The target is a type 11 methyltransferase from Ferrimonas, or possibly one domain of it. The binder, a nanobody, sits on a largely hydrophobic site made of strands, the loops beside them and one face of a helix.

Target sequence: MSEAVAECFGRAAAGYDQHATLQRRAAERLLQQARPAAQWLDLGTGTGYVARGLPAQQVLALDLALPMLQQAQCLGTPNPVCGDITALPVQASSVDGIAANLSLQWCRPLSETLPKLAKVIRPGGQLLATLPLAHTFPELQPLAQQGVLACNRFADEAGLSQVLSQSGWAEWQLTPFTEVVHFADVRTLLAHFKATGAHHSAQRQAGLRGRAWWRRLNDHLNQHRQAQGIPLTWQLVLVEATR

Starting nanobody: QVQLVESGGGSVQAGGSLRLSCAASGNISSIKTVGWFRQAPGKEREGVAALIIAFGYPYYADSVKGRFTVSLDNAKNTVYLQMNSLKPEDTALYYCAALTKNLSIDLLGEELYDYWGQGTQVTVSA

A model of the two together, with the target as the first chain:
């Protein structure tokens, strides 16, 4: 009990606060572009930060993670529902907007997802999404080149534009932005990396077996340590698309 | 002050189909979700399906997913439960219910629902 509280308090002051800062900053960029409308979907709502801020009469807040939704409900998030954002059973042209804050990269290729979202949105409605770009995590690049880590590949802006042009979207704007998150130690950084869908599945076993692997990773990432901790740079994009 | 009336129950052979209707009247603008529940003899009532009205978003129990479909006819203020590939274990008294209050992540939990219909019997013979 007291150990768990002390760990939560200490981590919350350093690592947890930085994690929440990334999500909040991306969400704030997204929310500034949201037009008032009757009905919004929030895909991958997490604890409901975006859902609570949308200028909507009705919001449906979807996530697969039940613990996240339980917290979202406690925080007053509208309509928190456990659902798969890759298989929406929502009628065509039934909503005015879709928000997806750092959530669409988890599941399926965007070439499959973006057309499905276009069908759900009414003509003239908005998609607002934040996504990682191809050159995200420059701090991990040397390790990935050496085979120490495996990162999922993300689209560049040209690739996103191509998918959008073939997916039923009339107009779109891509606004890149950079966010740096700091971690107290490498272990916390790796947990964040794994939790965000950037981790390639083969990566999940490397850290459990290799002491030399761990030392190499640890030394490399700590070389960049700053006063705020070990940095990890997110190269992100805000996608604004109109049906 | 919401009234719900179920209809469409009856007897059918296994593999058959039935469509239940839940007609709503009264303060229907207050309805946020319509749920379908069923109670087999000697069993507790269980949630079968729900429809979040504002979004047309359906939610199903695992036991009926792929076989049952819930839908709304706004012009008639009626929610339908289309039941296909019926099995003897689907035999039950079926209720519709309306949720007008706060929402919850367990939309198949009967405790959330404020208003209830009288029920309609579905009997599936082998």
């Amino acid at each position: 009990m007291s150990e768990a509280v002390a760990e939560c308090f200490g981590r919350a002051a350093a690592g947890y606060d930085q994690h929440a800062t990334l999500q909040r900053r991306a969400a704030e960029r997204l929310l500034q572009q949201a037009r008032p409308a009757a009905q919004w979907l929030d895909l991958g709502t997490g604890t409901g930060y975006v859902a609570r801020g949308l200028p909507a009469q009705q919001v449906l807040a979807l996530d697969l993670a039940l613990p996240m939704l339980q917290q979202a409900q406690c925080l007053g998030t509208p309509n928190p529902v456990c659902g798969d954002i890759t298989a929406l059973p929502v009628q065509a042209s039934s909503v005015d907007g879709i928000a997806a804050n750092l959530s669409l990269q988890w599941c399926r290729p965007l070439s499959e997802t973006l057309p499905k979202l276009a069908k759900v949105i009414r003509p003239g409605g908005q998609l607002l999404a934040t996504l990682p770009l191809a050159h995200t995590f420059p701090e991990l690049q040397p390790l990935a080149q050496q085979g120490v880590l495996a990162c999922n590949r993300f689209a560049d802006e040209a690739g996103l534009s191509q998918v959008l042009s073939q997916s039923g979207w009339a107009e779109w704007q891509l606004t890149p932005f950079t966010e740096v998150v700091h971690f107290a130690d490498v272990r916390t950084l790796l947990a964040h990396f794994k939790a965000t869908g950037a981790h390639h599945s083969a990566q999940r076993q490397a850290g459990l077996r290799g002491r030399a692997w761990w030392r190499r990773l640890n030394d490399h990432l700590n070389q960049h340590r700053q006063a705020q901790g070990i940095p990890l740079t997110w190269q992100l994009v805000l996608v604004e698309a109109t049906r | 002050q919401v009234q719900l009336v179920e209809s469409g129950g009856g007897s059918v052979q296994a593999g058959g189909s039935l469509r239940l209707s839940c007609a709503a009247s009264g303060n229907i603008s207050s309805i946020k979700t319509v749920g379908w529940f069923r109670q087999a003899p000697g069993k507790e009532r269980e949630g079968v399906a729900a429809l979040i009205i504002a979004f047309g978003y359906p939610y199903y129990a695992d036991s009926v997913k792929g076989r049952f479909t819930v839908s709304l006819d706004n012009a008639k203020n009626t929610v339908y439960l289309q039941m296909n590939s019926l099995k003897p274990e689907d035999t039950a008294l079926y209720y519709c219910a309306a949720l007008t209050k706060n929402l919850s992540i367990d939309l198949l939990g009967e405790e959330l629902y404020d208003y209830w219909g009288q029920g309609t019997q579905v009997t599936v013979s082998a």

All structures and outcomes here are computed, not measured. Residues are numbered sequentially along each chain, not by an antibody scheme. At the start, F55 and Y57 in the binder's CDR2 loop lie around target L60, while its CDR3 loop reaches the helix.

The first candidate makes the mutations G56R and I105P. Binder G56 only grazes target P89, V90 and Q91, while I105 rests against target L66, L69, Q70 and P80. The pair scores far above the starting design and becomes the current lead. R56 now lies against target Q91, and P105 trades target Q70 for Q73 and makes a backbone hydrogen bond with target C82. Proline may hold CDR3 in a suitable shape, though the added arginine contact could matter too.

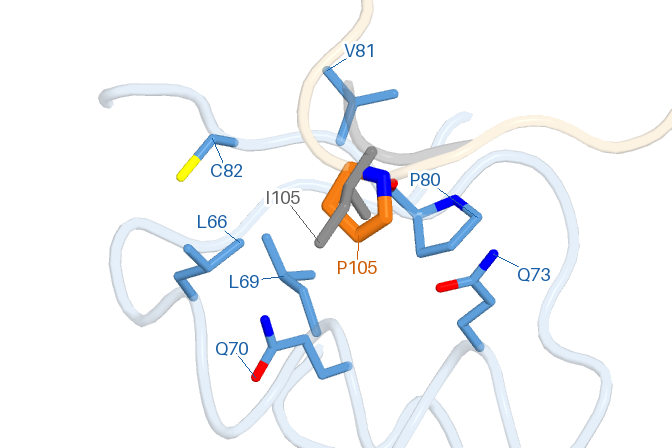
I105P near target L66, L69, Q73 and P80, with the old side chain gray, the new one orange and target residues blue. In every panel, a dashed line is a polar contact in that particular model; only those that persist from model to model count as bonds in the text.

Next come P58L and Y59R. Binder P58 sits against target P89, and Y59 against target V81 and C82. Predicted affinity decreases sharply, so neither is kept. L58 hydrogen-bonds backbone to backbone with target P89, R59 bonds to the backbone of target C82, and binder I52 and L103 gain contacts. These gains apparently cannot replace the packing of the two rings, or perhaps the stiffness of proline.

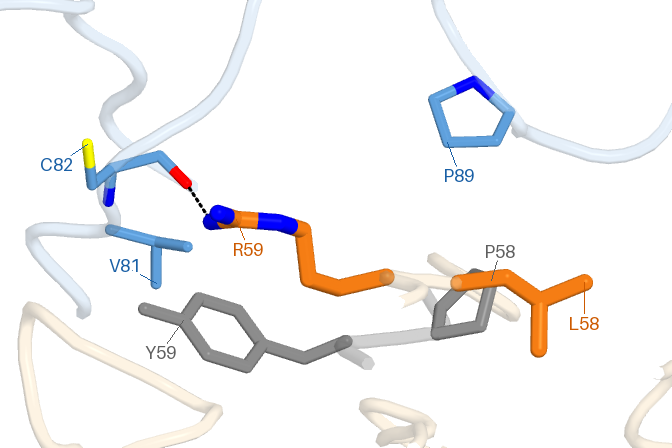
P58L and Y59R beside target V81, C82 and P89.

F55L is then paired with Y59E. Binder F55 nestles among target Q39, L41, Q58, V59, L60 and V95, while Y59 touches target V81 and C82. This candidate scores far below the current lead and is dropped. It cannot be placed reliably on the target, so there are no new contacts to interpret. Leucine may underfill the phenylalanine's space, and glutamate may be ill suited to nonpolar neighbours.

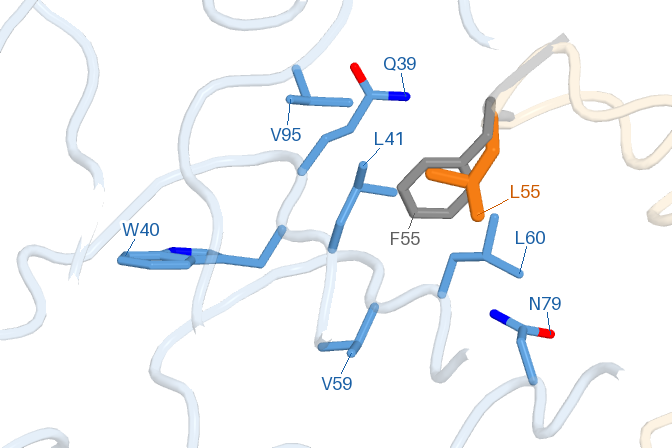
F55L, laid onto the earlier design's pose, among target Q39, L41, L60 and V95.

Another candidate combines I52M and Y57F. Binder I52 touches target V81, and Y57 spreads over target L60, L62, P89 and V90. The mutations are predicted to weaken binding greatly, and the current lead stands. The modelled placement is again uncertain. Both changes look conservative, and contacts cannot tell us whether the flexible methionine or the missing hydroxyl is responsible.

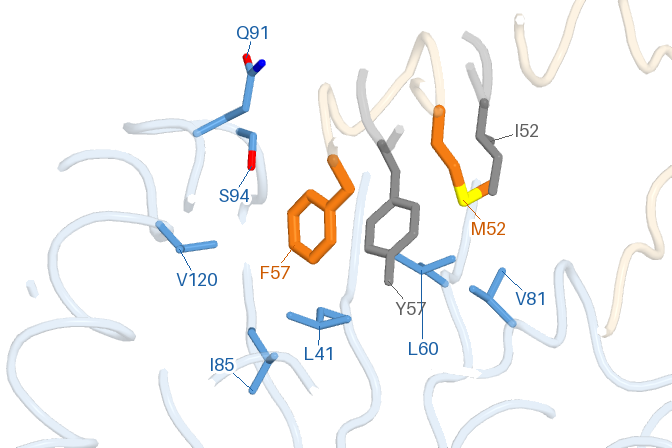
I52M and Y57F with target L41, L60, V81 and Q91.

A54S and Y57V follow. Binder A54 hydrogen-bonds through its backbone to target Q39, and Y57 covers target L60, L62, P89 and V90. The result is far inferior by the score and is set aside. S54 keeps the backbone bond and adds a hydrogen bond to target Q58, but V57 reaches only target L60 and P89, and binder F55 loses target L41. The extra polar contact probably cannot make up for the lost hydrophobic coverage.

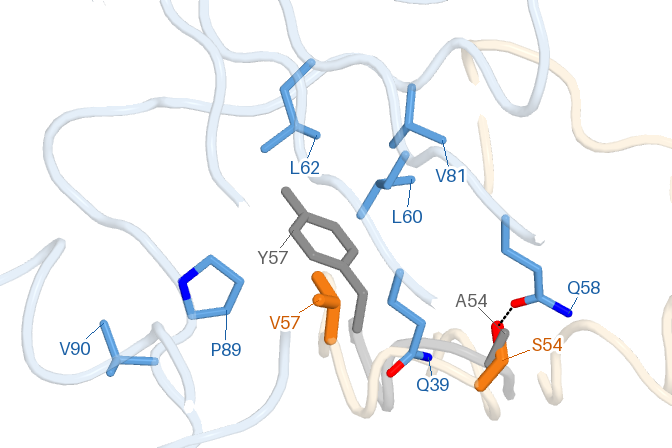
A54S and Y57V near target Q39, Q58, L60 and P89.

In CDR3, a candidate introduces L103G and L107Y. Binder L103 leans on target N79, and L107 on target V81. Predicted affinity increases, and both mutations join G56R and I105P in the current lead. G103 merely brushes target Q73 and P80, whereas Y107 lies against target P80 and V81 and hydrogen-bonds to the P80 backbone. Binder Y57 also takes over from I52 in touching target V81. Tyrosine plausibly suits this spot by offering both a ring and a polar group, though removing leucine from beside a polar asparagine may also help.

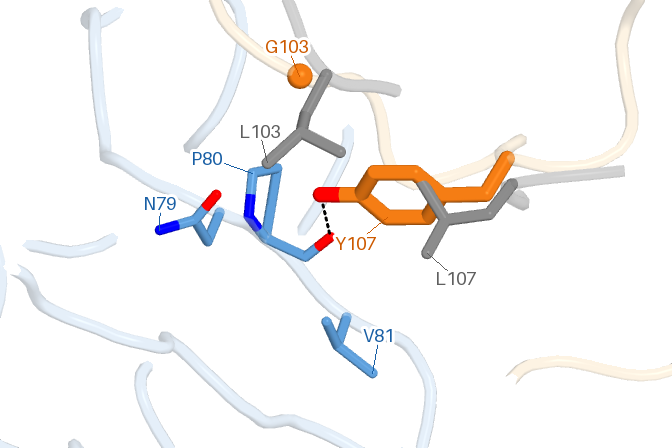
L103G and L107Y beside target N79, P80 and V81.

Back in CDR2, A54Q accompanies F55S. Binder A54 bonds to target Q39 and touches Q58, while F55 fills its patch around target L41, L60 and V95, here including W40. The candidate scores far below the current lead and is discarded. No dependable bound arrangement emerges. A small polar serine would presumably leave the hydrophobic patch uncovered, but the larger glutamine cannot be excluded as a cause.

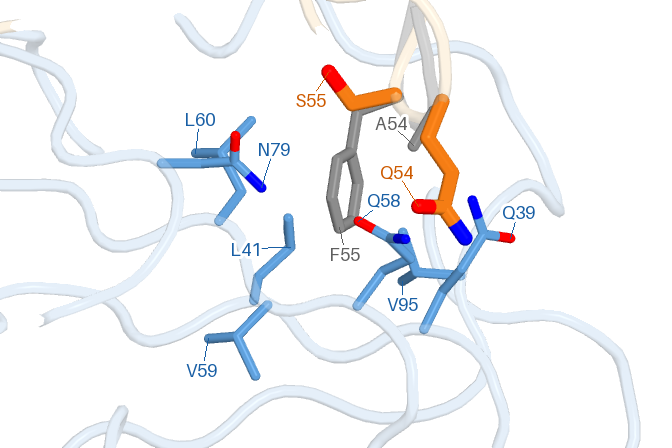
A54Q and F55S, laid onto the earlier design's pose, with target Q39, L41, Q58 and V95.

The next candidate joins F55L with Y57F. Binder F55 occupies the same patch, and Y57 touches target L60, L62, V81, P89 and V90. The pair is predicted to weaken binding considerably and is not retained. L55 keeps only target Q39, L60 and V95, and the backbone bond to Q39 passes from binder A54 to L55. F57 exchanges target L62 for L88, and binder Y107 loses target V81. The shrunken footprint suggests that leucine cannot stand in for a broad aromatic ring, although both mutations may contribute.

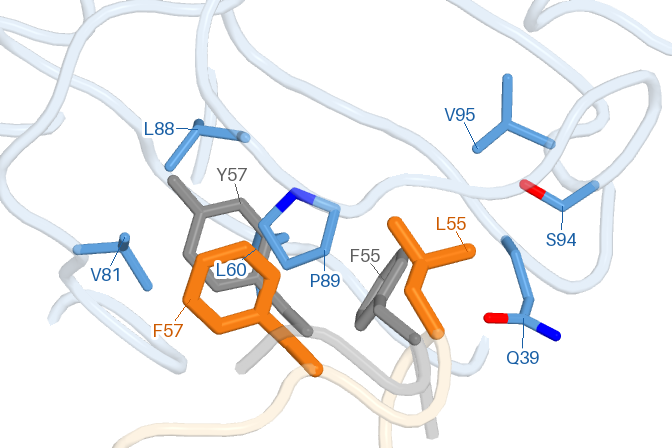
F55L and Y57F among target Q39, L60, L88 and V95.

A54I and G103D alter both loops. Binder A54 contacts target Q39 and Q58, while G103 skims target Q73 and P80. Predicted affinity decreases, leaving the current lead in place. D103 hydrogen-bonds with target Q73 and N79 and rests against N79 and P80. I54 keeps its backbone bond but loses target Q58, and binder F55 loses target Q39. Branched isoleucine may disturb the CDR2 fit, or stripping water from aspartate may cost more than its bonds return.

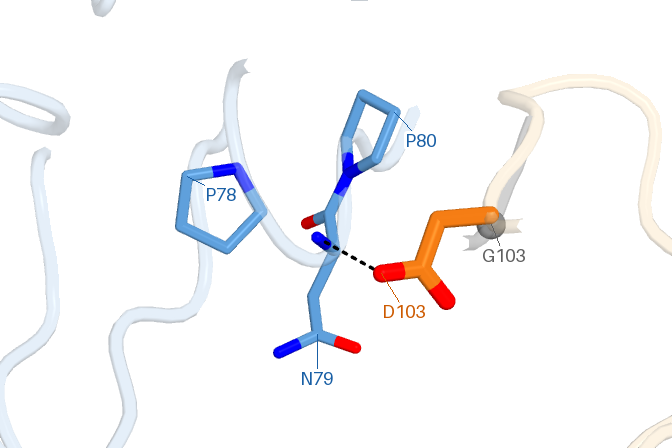
G103D next to target P78, N79 and P80.

Y57W is tried together with Y59Q. Binder Y57 lies across target L60, L62, V81, P89 and V90, while Y59 by now only grazes target V81 and C82. This candidate is superior by the score and becomes the current lead. W57 keeps all those partners and adds target L88, and Q59 makes just a glancing contact with target V81. The larger indole ring probably covers the hydrophobic surface more fully, though its effect is not separated from that of Q59.

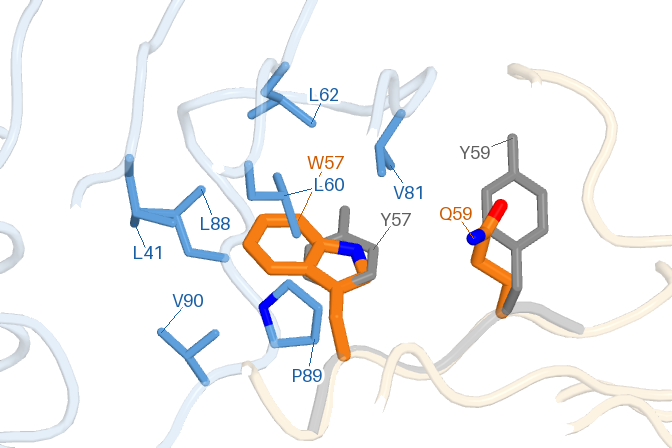
Y57W and Y59Q with target L60, L62, V81, L88 and P89.

A further candidate carries F55L and G103M. Binder F55 contacts target Q39, L41, Q58, V59, L60 and V95, and G103 lightly meets target Q73 and P80. It scores far below the current lead and is not carried forward. Its position on the target is unresolved, so contacts offer no explanation. Still, F55L has now fared poorly alongside three different mutations, which points to a need for the ring without proving it.

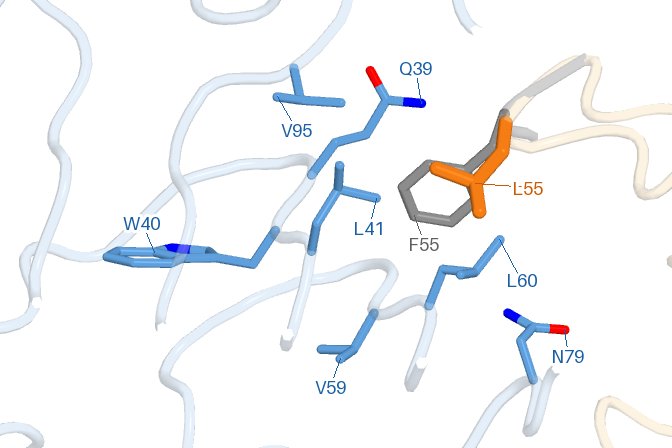
F55L, laid onto the earlier design's pose, near target W40, L41, V59 and V95.

I52Q and N102R come next. Binder I52 sits at the fringe of target L60, N79 and V81, while N102 hydrogen-bonds to the backbones of target T77 and N79 and touches P78. Predicted affinity decreases steeply, and the current lead is unchanged. Q52 meets target L60 and bonds to N79, and R102 shifts to target G76 and the backbone of Q73. Short asparagine seems to match this target loop in a way that long arginine does not, although a polar residue at binder position 52 may also be costly.

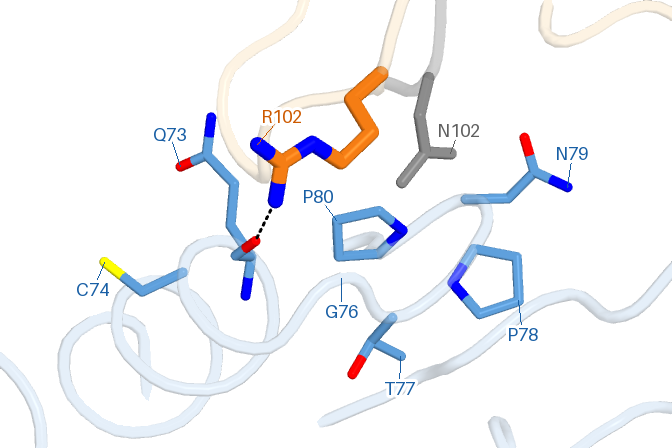
N102R beside target Q73, G76, T77, P78 and N79.

S104G is then combined with Y107P. Binder S104 has only faint contact with target Q73 and P80, whereas Y107 covers target P80 and V81 and bonds to the P80 backbone. The candidate is far inferior by the score and is dropped. G104 remains peripheral, P107 has no lasting contact with the target, and binder N102 loses target P78. Losing the tyrosine's interactions is a likely cause, and both new residues could also change the loop's shape.

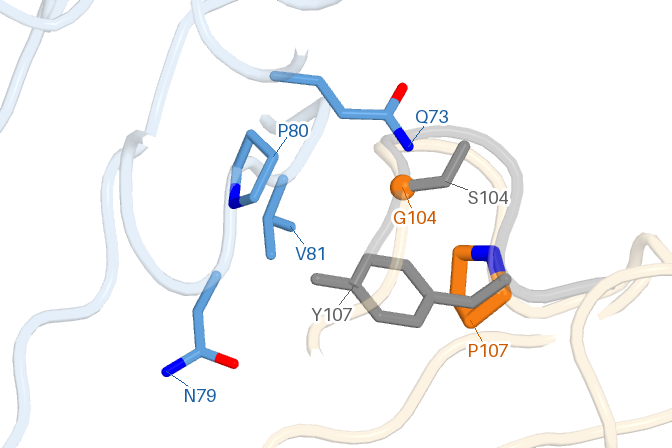
S104G and Y107P with target Q73, N79, P80 and V81.

Another pairing is A54G with Y107L. Binder A54 engages target Q39 and Q58, and Y107 engages target P80 and V81. These mutations are predicted to weaken binding, so neither is adopted. G54 preserves the backbone bond but gives up target Q58, L107 finds no stable partner, and binder N102 again loses target P78. Each smaller side chain appears to remove useful packing.

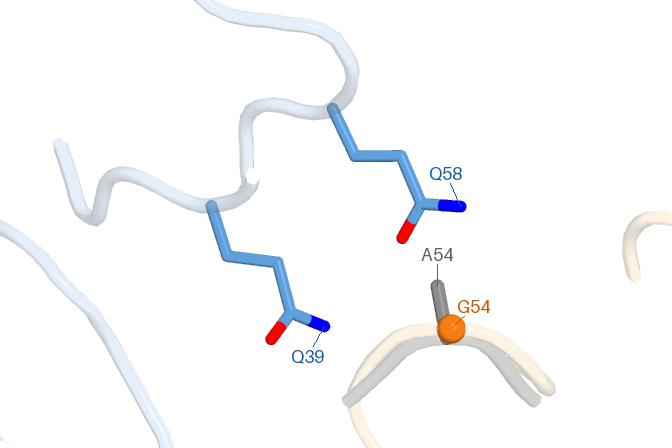
A54G beside target Q39 and Q58.

G103L and Y107L restore two starting residues. Binder G103 hardly reaches target Q73 and P80, while Y107 holds target P80 and V81. The candidate scores far below the current lead, which stays. L103 returns to target N79 and L107 to target V81, without the hydrogen bond to P80. Binder I52 and P105 gain contacts, but binder A54, F55 and W57 lose target Q58, L41 and V81, respectively. This agrees with the earlier result for the opposite swap and suggests that these CDR3 residues influence how CDR2 sits.

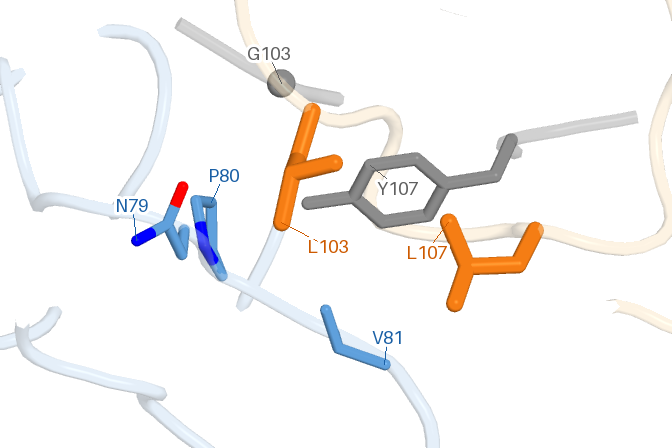
G103L and Y107L near target N79, P80 and V81.

The best design overall carries G56R, Y57W, Y59Q, L103G, I105P and L107Y. It scores far above the starting nanobody, and its interface is predicted with confidence.

Final sequence: QVQLVESGGGSVQAGGSLRLSCAASGNISSIKTVGWFRQAPGKEREGVAALIIAFRWPQYADSVKGRFTVSLDNAKNTVYLQMNSLKPEDTALYYCAALTKNGSPDYLGEELYDYWGQGTQVTVSA

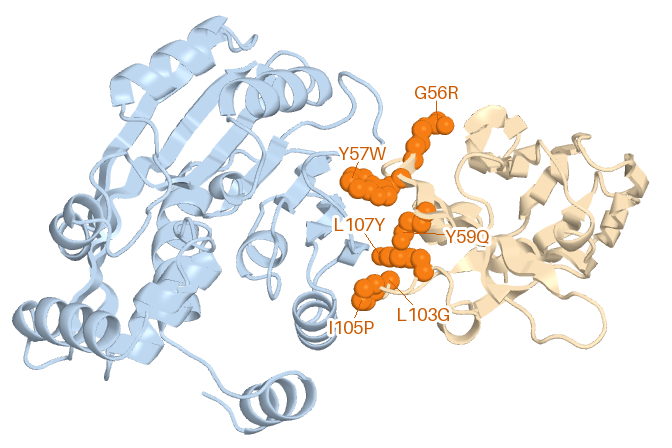
The whole final complex, with the target pale blue, the binder pale orange and side chains that differ from the start as orange spheres.

Because the mutations came in pairs, what this target wants at any one position is an inference. In CDR2, the predictions favor broad aromatic side chains: phenylalanine at 55 against target L41, L60 and V95, and tryptophan at 57 across target L60, L62, V81 and L88 to V90. Around these they favor a small alanine at 54 and proline at 58, with arginine at 56 and glutamine at 59 accepted at the edge. In CDR3, they favor asparagine at 102 to bond with the target's loop backbone, glycine at 103, proline at 105 against the helix, and tyrosine at 107 to both cover and bond to target P80. They disfavor shrinking the aromatics at binder positions 55, 57 and 107, and giving up established packing in exchange for extra hydrogen bonds.